A phenylalanine on a helix is the landmark of this site, an aromatic ring among many polar and charged neighbours. It belongs to our target, a bacterial HTH arsR-type domain-containing protein.

The target sequence: MVSDPLLLYKALSEETRLKSLLLMQQQGELCVCDLMNALNLSQPKVSRHLAELRKHGLVLDDRRGKWVYYRINPHLEGWVQQILKITLEHNFSVIKKEVSAINSMSCSNDD

The starting binder, a nanobody: EVQLVESGGGLVQPGGSLTLSCAASGFTFSENLMAWYRQAPGKKRELVAGINADGITWYADSVKGRFTISRDNAKNSVYLQMNSLRAEDTAVYYCAANEINRRTGRRWLYWGQGTLVTVSS

The predicted pose of the binder on its target:
């Protein structure tokens, strides 16, 4: 579990990982397919970045059928949780397009 | 049937405060994302603030520091506290719910009828 600020900020200083964390925070949880579509990235690229986040204990995964769902780790230290919370609260514009894409594509997950 | 009923709109002077309320029924309120949007005449509807099931909030840049969204799961209600109101905050404010089936990922978006807020001297 991440508790070193340098490791935390390194994990956050990549566009795919930052947006993925903000989207998970905003939505509560997301499947890999939601992230692929919202970020317009391949499954291997998304999965590689999610693995990096999971390695540092920032996210937890849960397999449901053919898809893996991700959420922010609820057991993160309070200061880490606050950084993520404050970042989303004041910077929603960073993910505004991606949130719109997720909302418009929700019916495709039934395929 | 999903219903979202906004209340609390009205006429207020610049610099004033107002609290909007939205009562929700017809879905599992505590598990869903709630938001306030607004639409001024001749403009597109825009996000004002949102809050998810875990109480995480986010705000449009234009309202940060002045507006606060909150929810009360026991009353199936979401609130928008609006402080330091400005003329450009004049709009119809809509409550919105984003319902997600967590097993299938399917999403539905519901809207209230809106409540008018007018900020005028």
């Amino acid at each position: 579990m991440v508790s070193d600020p340098l490791l935390l900020y390194k994990a956050l200083s990549e566009e795919t990982r930052l947006k993925s964390l903000l989207l998970m925070q905003q939505q509560g949880e997301l499947c890999v397919c939601d992230l692929m579509n919202a970020l317009n990235l391949s499954q291997p690229k998304v999965s590689r970045h999610l693995a990096e986040l999971r390695k540092h204990g920032l996210v937890l995964d849960d397999r449901r059928g053919k898809w893996v769902y991700y959420r922010i780790n609820p057991h993160l230290e309070g200061w880490v949780q606050q950084i993520l919370k404050i970042t989303l609260e004041h910077n929603f514009s960073v993910i505004k397009k991606e949130v719109s894409a997720i909302n418009s594509m929700s019916c495709s997950n039934d395929d | 049937e999903v219903q979202l009923v906004e209340s609390g709109g009205g006429l207020v002077q610049p610099g004033g405060s107002l609290t909007l309320s939205c009562a929700a029924s017809g879905f599992t309120f505590s598990e869903n994302l709630m938001a306030w949007y607004r639409q001024a005449p001749g403009k597109k509807r825009e996000l004002v603030a949102g809050i998810n099931a875990d109480g995480i909030t986010w705000y449009a840049d234009s309202v940060k520091g002045r507006f606060t969204i909150s929810r009360d799961n026991a009353k199936n209600s979401v609130y928008l506290q609006m402080n330091s109101l400005r003329a450009e905050d004049t709009a119809v404010y809509y409550c919105a719910a984003n319902e997600i089936n967590r097993r299938t990922g399917r999403r539905w978006l519901y809207w209230g009828q809106g409540t008018l807020v007018t900020v005028s001297s």

Every structure here is modelled, and every verdict on binding is a prediction drawn from those models, not a measurement. Numbering runs sequentially along each chain, without an antibody scheme.

The binder's CDR2 lies against target Gln25, Gln26 and the helical stretch from Lys85 to Phe92, helped by framework residues Leu47 and Lys64. Its CDR3 reaches target Gln27, Glu29, Asp34, Arg64, Ile102 and Asn103. All mutations are in the binder, and each mutant is built on the best design so far, the incumbent.

## Positions 104, 106 and 107

How do Thr104 to Ile, Arg106 to Ala and Arg107 to Gly fare together? Predicted binding is greatly impaired relative to the incumbent. Binder Arg107 forms a salt bridge with target Asp34, hydrogen-bonds to Gln27 and rests against Ile102, while the other two residues only graze the target. The mutant has no reliable placement. Losing the arginine at 107 is the natural suspect, though it is not isolated here.

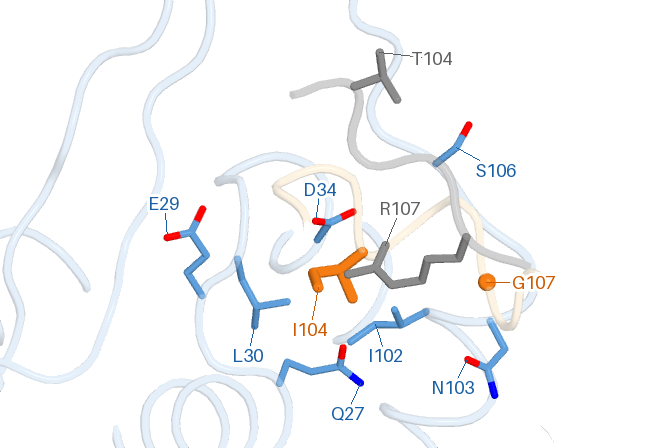
Arg107 to Gly and Thr104 to Ile, with old side chains gray, new ones orange, and target residues including Gln27, Asp34 and Ile102 blue. Here and below, any dashes link polar atoms that lie close in one sampled model; the text goes by what most predictions agree on, which may be fewer bonds.

## Positions 28 and 101

What should we expect from Thr28 to Ile with Asn101 to Asp? Probably unchanged binding, the prediction says. Neither position keeps a steady contact with the target, before or after, and the incumbent stays.

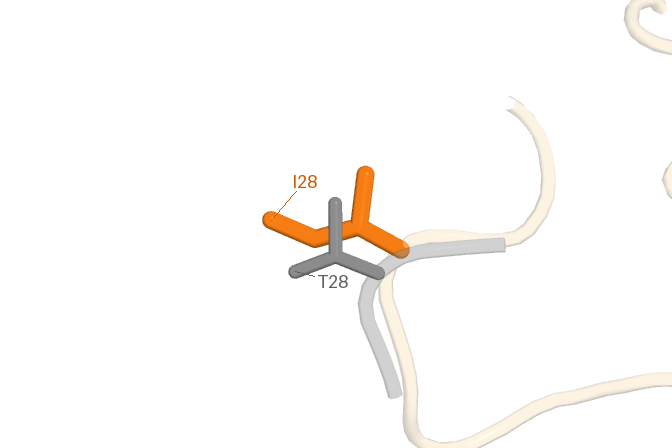
Thr28 to Ile, with no target residue near enough to draw.

## Tyrosine at 107

Would you call Arg107 to Tyr a gain or a loss? Seemingly a large loss in predicted binding. This mutation alone leaves the model unable to seat the binder with confidence. Tyrosine can pack and hydrogen-bond, but it offers target Asp34 no positive charge, which plausibly explains the damage.

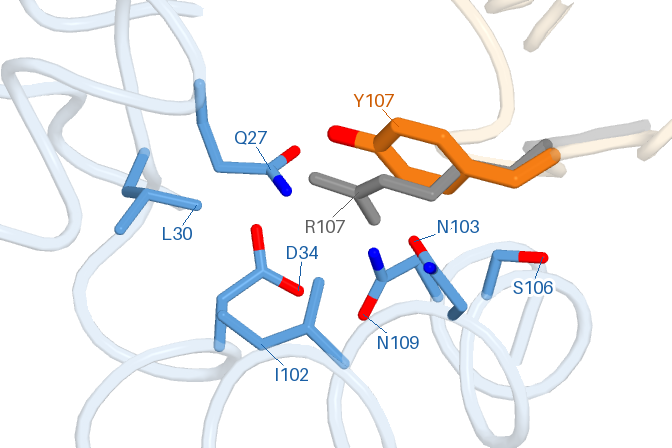
Arg107 to Tyr, laid onto the earlier pose near target Gln27, Asp34 and Ile102.

## Positions 58 and 107

Where do Trp58 to Val and Arg107 to Lys leave us? Modelled binding is likely impaired relative to the incumbent. Lysine keeps target Asp34 and Ile102 but gives up the bond to Gln27. Valine still meets target Leu88 and Phe92, but lacks tryptophan's contact with Gln26. Nearby, binder Thr57 and Tyr59 let go of target Glu89, and binder Lys64 loses its bond to target His90. New hydrogen bonds from binder Asn98 and Thr104 apparently do not compensate.

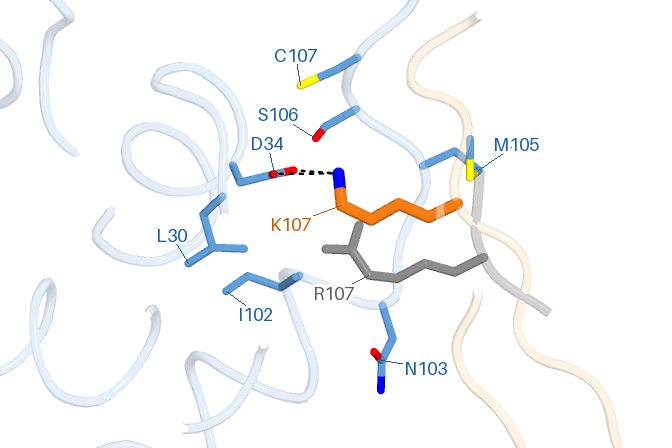
Arg107 to Lys beside target Asp34, Ile102 and Asn103.

## Tyrosine at 56

What is the expected outcome of Ile56 to Tyr? Sharply diminished binding is predicted. Isoleucine sits against target Gln25 and Lys85, and with tyrosine no convincing complex emerges. The longer, rigid ring may simply not fit there.

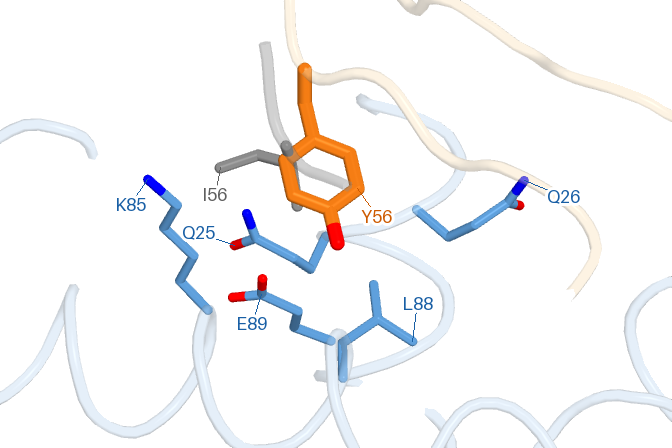
Ile56 to Tyr beside target Gln25, Lys85 and Leu88.

## Positions 33, 58 and 59

Do Leu33 to Ser, Trp58 to Ser and Tyr59 to Lys add up to a gain or a loss? Seemingly a loss, as modelled. Binder Ser33 bonds to the backbone of target Gln27, a residue leucine only brushes. Binder Ser58 bonds to target Gln26 and still touches Leu88 and Phe92. However, binder positions 57 and 59 both lose target Glu89, and binder Arg102 loses its backbone bond to target Arg64. New hydrogen bonds need not make a better interface.

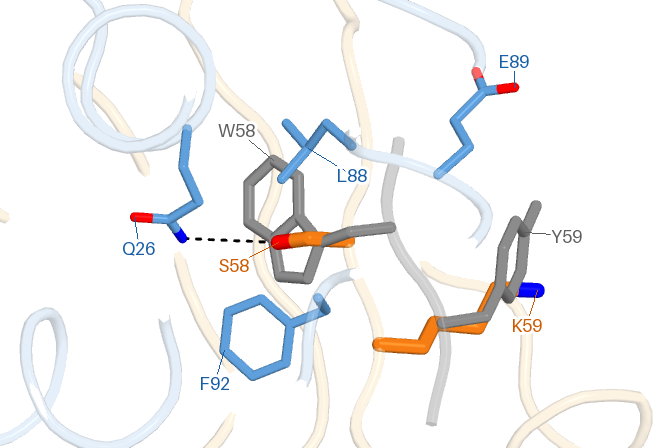
Trp58 to Ser and Tyr59 to Lys near target Gln26, Leu88, Glu89 and Phe92.

## Positions 105 and 107

How does Gly105 to Ser with Arg107 to Asn compare with the incumbent? Its computed binding is likely impaired. The short, neutral asparagine loses target Gln27, Asp34 and Ile102 and merely skims Asn103 and Ser104. Binder Ser105 makes no lasting contact, the whole binder shifts, and the bond to target Arg64 goes. The missing charge is again a reasonable suspect.

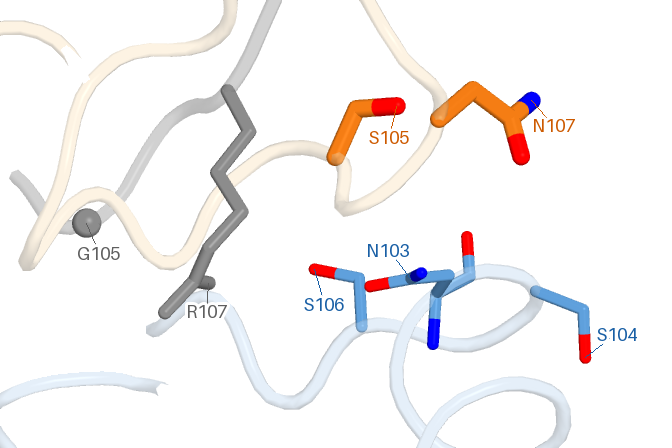
Arg107 to Asn and Gly105 to Ser near target Asn103, Ser104 and Ser106, with the old binder laid onto the new pose.

## Positions 58, 102 and 106

What follows from Trp58 to Ala, Arg102 to Tyr and Arg106 to Lys? Probably much diminished binding, by the model's account. No dependable pose remains. Alanine removes the ring covering target Leu88 and Phe92, and tyrosine removes the charge paired with target Glu29. We cannot divide the blame among the three mutations.

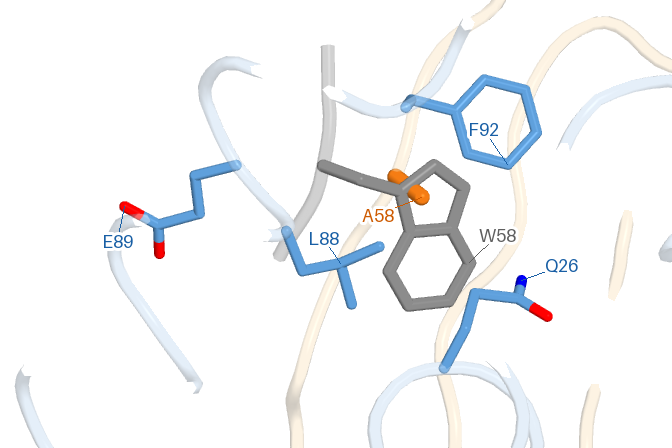
Trp58 to Ala facing target Gln26, Leu88 and Phe92.

## Positions 33 and 58

Is Leu33 to Met with Trp58 to Pro a gain or a loss, in your view? Seemingly a heavy loss in expected binding. The binder's placement becomes uncertain. Proline removes tryptophan's broad packing surface and constrains the backbone, so it may distort CDR2, although methionine could contribute too.

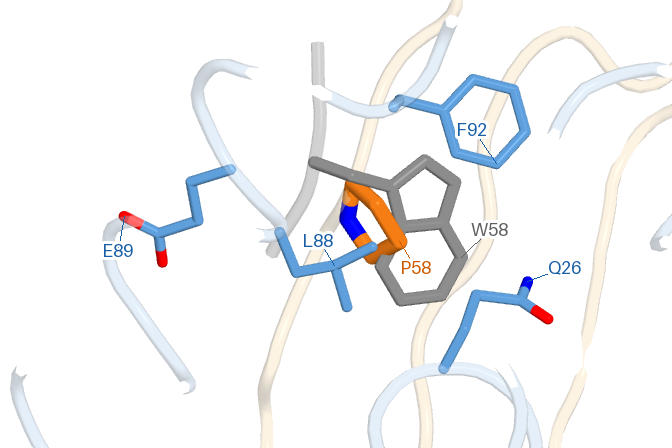
Trp58 to Pro facing target Gln26, Leu88 and Phe92.

## Tyrosine at 33

How does Leu33 to Tyr measure up? Predicted binding falls far below the incumbent's. Leucine makes only glancing contact with target Gln26 and Gln27, yet tyrosine leaves no trustworthy pose. Perhaps a lightly touching position can still have very little room to spare.

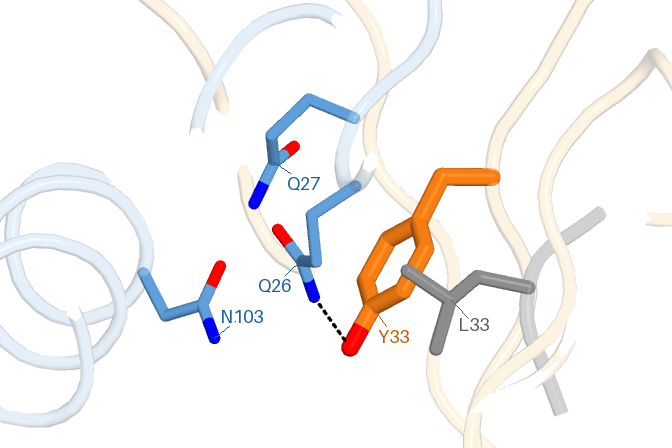
Leu33 to Tyr near target Gln26, Gln27 and Asn103.

## Tyrosine at 52

What would you expect of Asn52 to Tyr? Severely diminished binding is the prediction. Asparagine's small amide hydrogen-bonds to the backbone of target Gln25 and Gln26, and the mutant finds no settled position. Such bonds demand precise spacing, which a bulky ring presumably cannot reproduce.

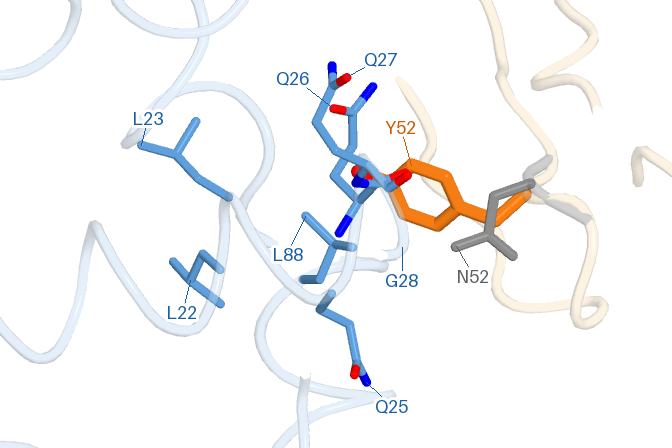
Asn52 to Tyr, laid onto the earlier pose near target Gln25, Gln26 and Gln27.

## Tyrosine at 58

Is Trp58 to Tyr a gain or a loss? Seemingly a loss in modelled binding. Tyrosine retains the packing against target Gln26, Leu88 and Phe92 and even adds a hydrogen bond to Gln26, while binder Arg102 loses its bond to target Arg64. The smaller ring may cover this patch less well.

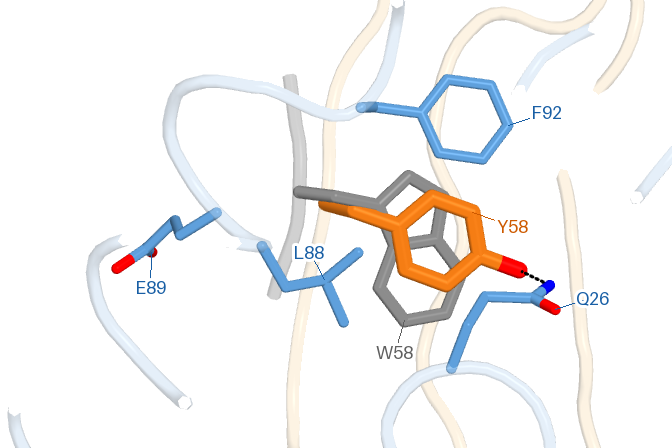
Trp58 to Tyr against target Gln26, Leu88 and Phe92.

## Valine at 58

Where does Trp58 to Val stand on its own? Expected binding is likely impaired relative to the incumbent. Valine touches the same target residues as tryptophan, and binder Asn98 and Leu109 gain contacts. But the links to target Glu89 and the His90 backbone disappear, just as when valine accompanies binder Lys107. That suggests tryptophan also helps seat its neighbours, and it leaves the lysine's own cost unresolved.

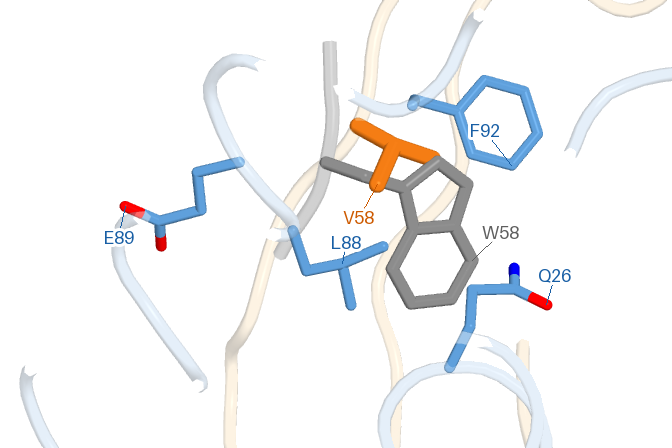
Trp58 to Val near target Gln26, Leu88, Glu89 and Phe92.

## Leucine at 107

What is the outlook for Arg107 to Leu? Probably far weaker binding, as computed. The model offers no credible arrangement. Leucine might suit target Ile102, but its side chain can neither pair with Asp34 nor bond to Gln27, so hydrophobic packing alone seems insufficient.

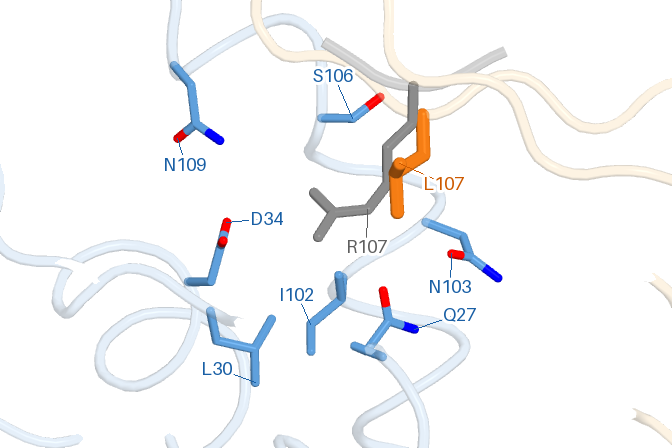
Arg107 to Leu, laid onto the earlier pose near target Gln27, Asp34 and Ile102.

## Positions 32 and 59

Would you count Asn32 to Gln with Tyr59 to Phe as a gain or a loss? Seemingly a gain in predicted binding, and this mutant becomes the incumbent. Binder position 32 has no steady contact either way, and phenylalanine leans on target Glu89 just as tyrosine does. The contacts do not explain the improvement.

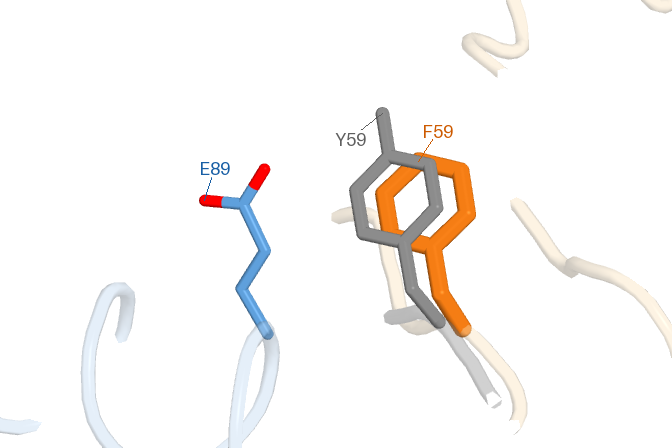
Tyr59 to Phe beside target Glu89.

## Positions 57 and 59

How do Thr57 to Arg and Phe59 to Tyr compare with the new incumbent? Modelled binding is likely impaired, so neither is kept. Threonine's hydrogen bond to target Glu89 gives way to a faint touch from arginine, while the ring at 59 still packs there. Either the lost bond or the restored hydroxyl could be responsible.

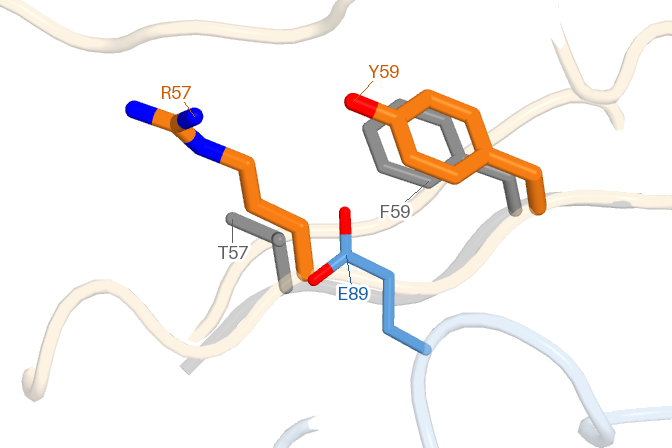
Phe59 to Tyr and Thr57 to Arg beside target Glu89.

## Positions 57, 100 and 109

What should come of Thr57 to Arg, Ile100 to Tyr and Leu109 to Tyr? Probably improved binding, the model predicts, and all three carry forward. This time binder Arg57 forms a salt bridge with target Glu89. Binder Tyr100 packs against and hydrogen-bonds to target Glu29, where isoleucine has no steady partner. Binder Tyr109 does likewise with target Asn103, which leucine scarcely reaches.

Elsewhere, binder Arg107 gains a bond to the backbone of target Glu29, and binder Asn98 loses its bond to target Asn103. A ring tipped with a hydroxyl plausibly suits these polar partners, but no single mutation can claim the gain.

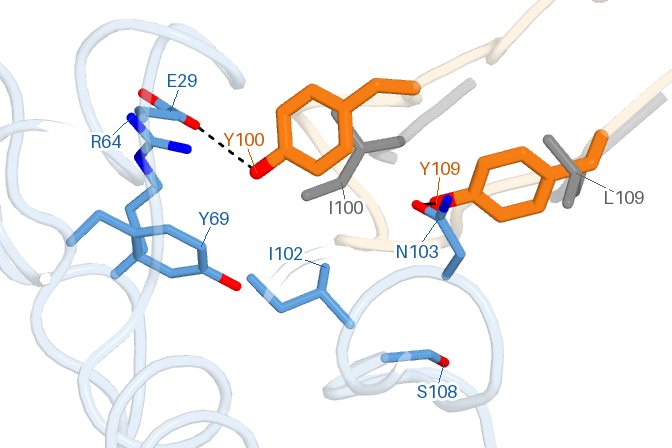
Leu109 to Tyr and Ile100 to Tyr near target Glu29, Arg64 and Asn103.

## Isoleucine at 31

Is Glu31 to Ile a gain or a loss? Seemingly a gain in computed binding, and it joins the incumbent. Neither side chain holds the target steadily. Instead, binder Gln32 now bonds to the backbone of target Gln27, binder Leu33 packs against that same residue, and binder Arg102 adds a salt bridge to target Asp62. The effect looks indirect, perhaps through a change in how CDR1 settles.

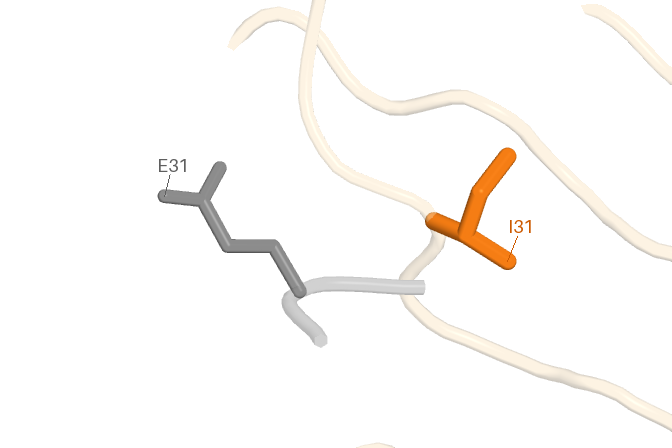
Glu31 to Ile, with the old binder laid onto the new pose and no target residue near enough to draw.

## What the target asks of a binder

The best design carries Glu31 to Ile, Asn32 to Gln, Thr57 to Arg, Tyr59 to Phe, Ile100 to Tyr and Leu109 to Tyr. It is predicted to bind far better than the start, with a confidently modelled interface.

Its sequence: EVQLVESGGGLVQPGGSLTLSCAASGFTFSIQLMAWYRQAPGKKRELVAGINADGIRWFADSVKGRFTISRDNAKNSVYLQMNSLRAEDTAVYYCAANEYNRRTGRRWYYWGQGTLVTVSS

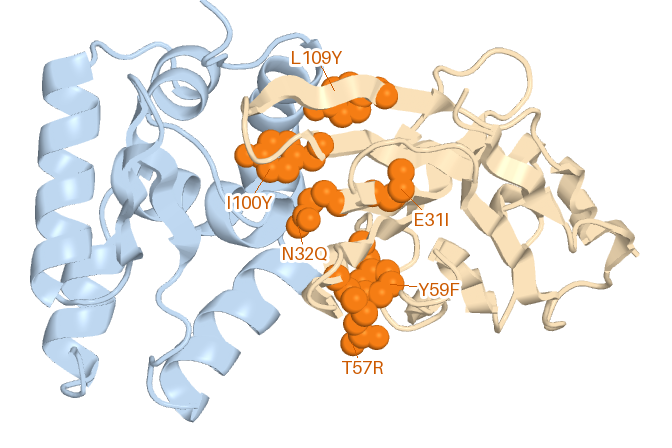
The final complex, with the target pale blue, the binder pale orange and side chains that differ from the start as orange spheres.

The predictions favor keeping a core of binder residues: Arg107 for its charge against target Asp34, Trp58 for broad cover of target Gln26, Leu88 and Phe92, Asn52 for bonds to the target backbone, and aliphatic Ile56 against target Gln25.

Around that core, they favor binder Arg57 and Phe59 at target Glu89, and tyrosines at binder positions 100 and 109 facing target Glu29 and Asn103, although these are supported only in combinations. Binder Arg102 supplies positive charge to target Glu29 and Asp62, and isoleucine is preferred to glutamate at binder position 31, even without a contact.

In the binder, they argue against neutral side chains at 107, smaller replacements for tryptophan at 58, and tyrosine at 33, 52 or 56, where space appears tight.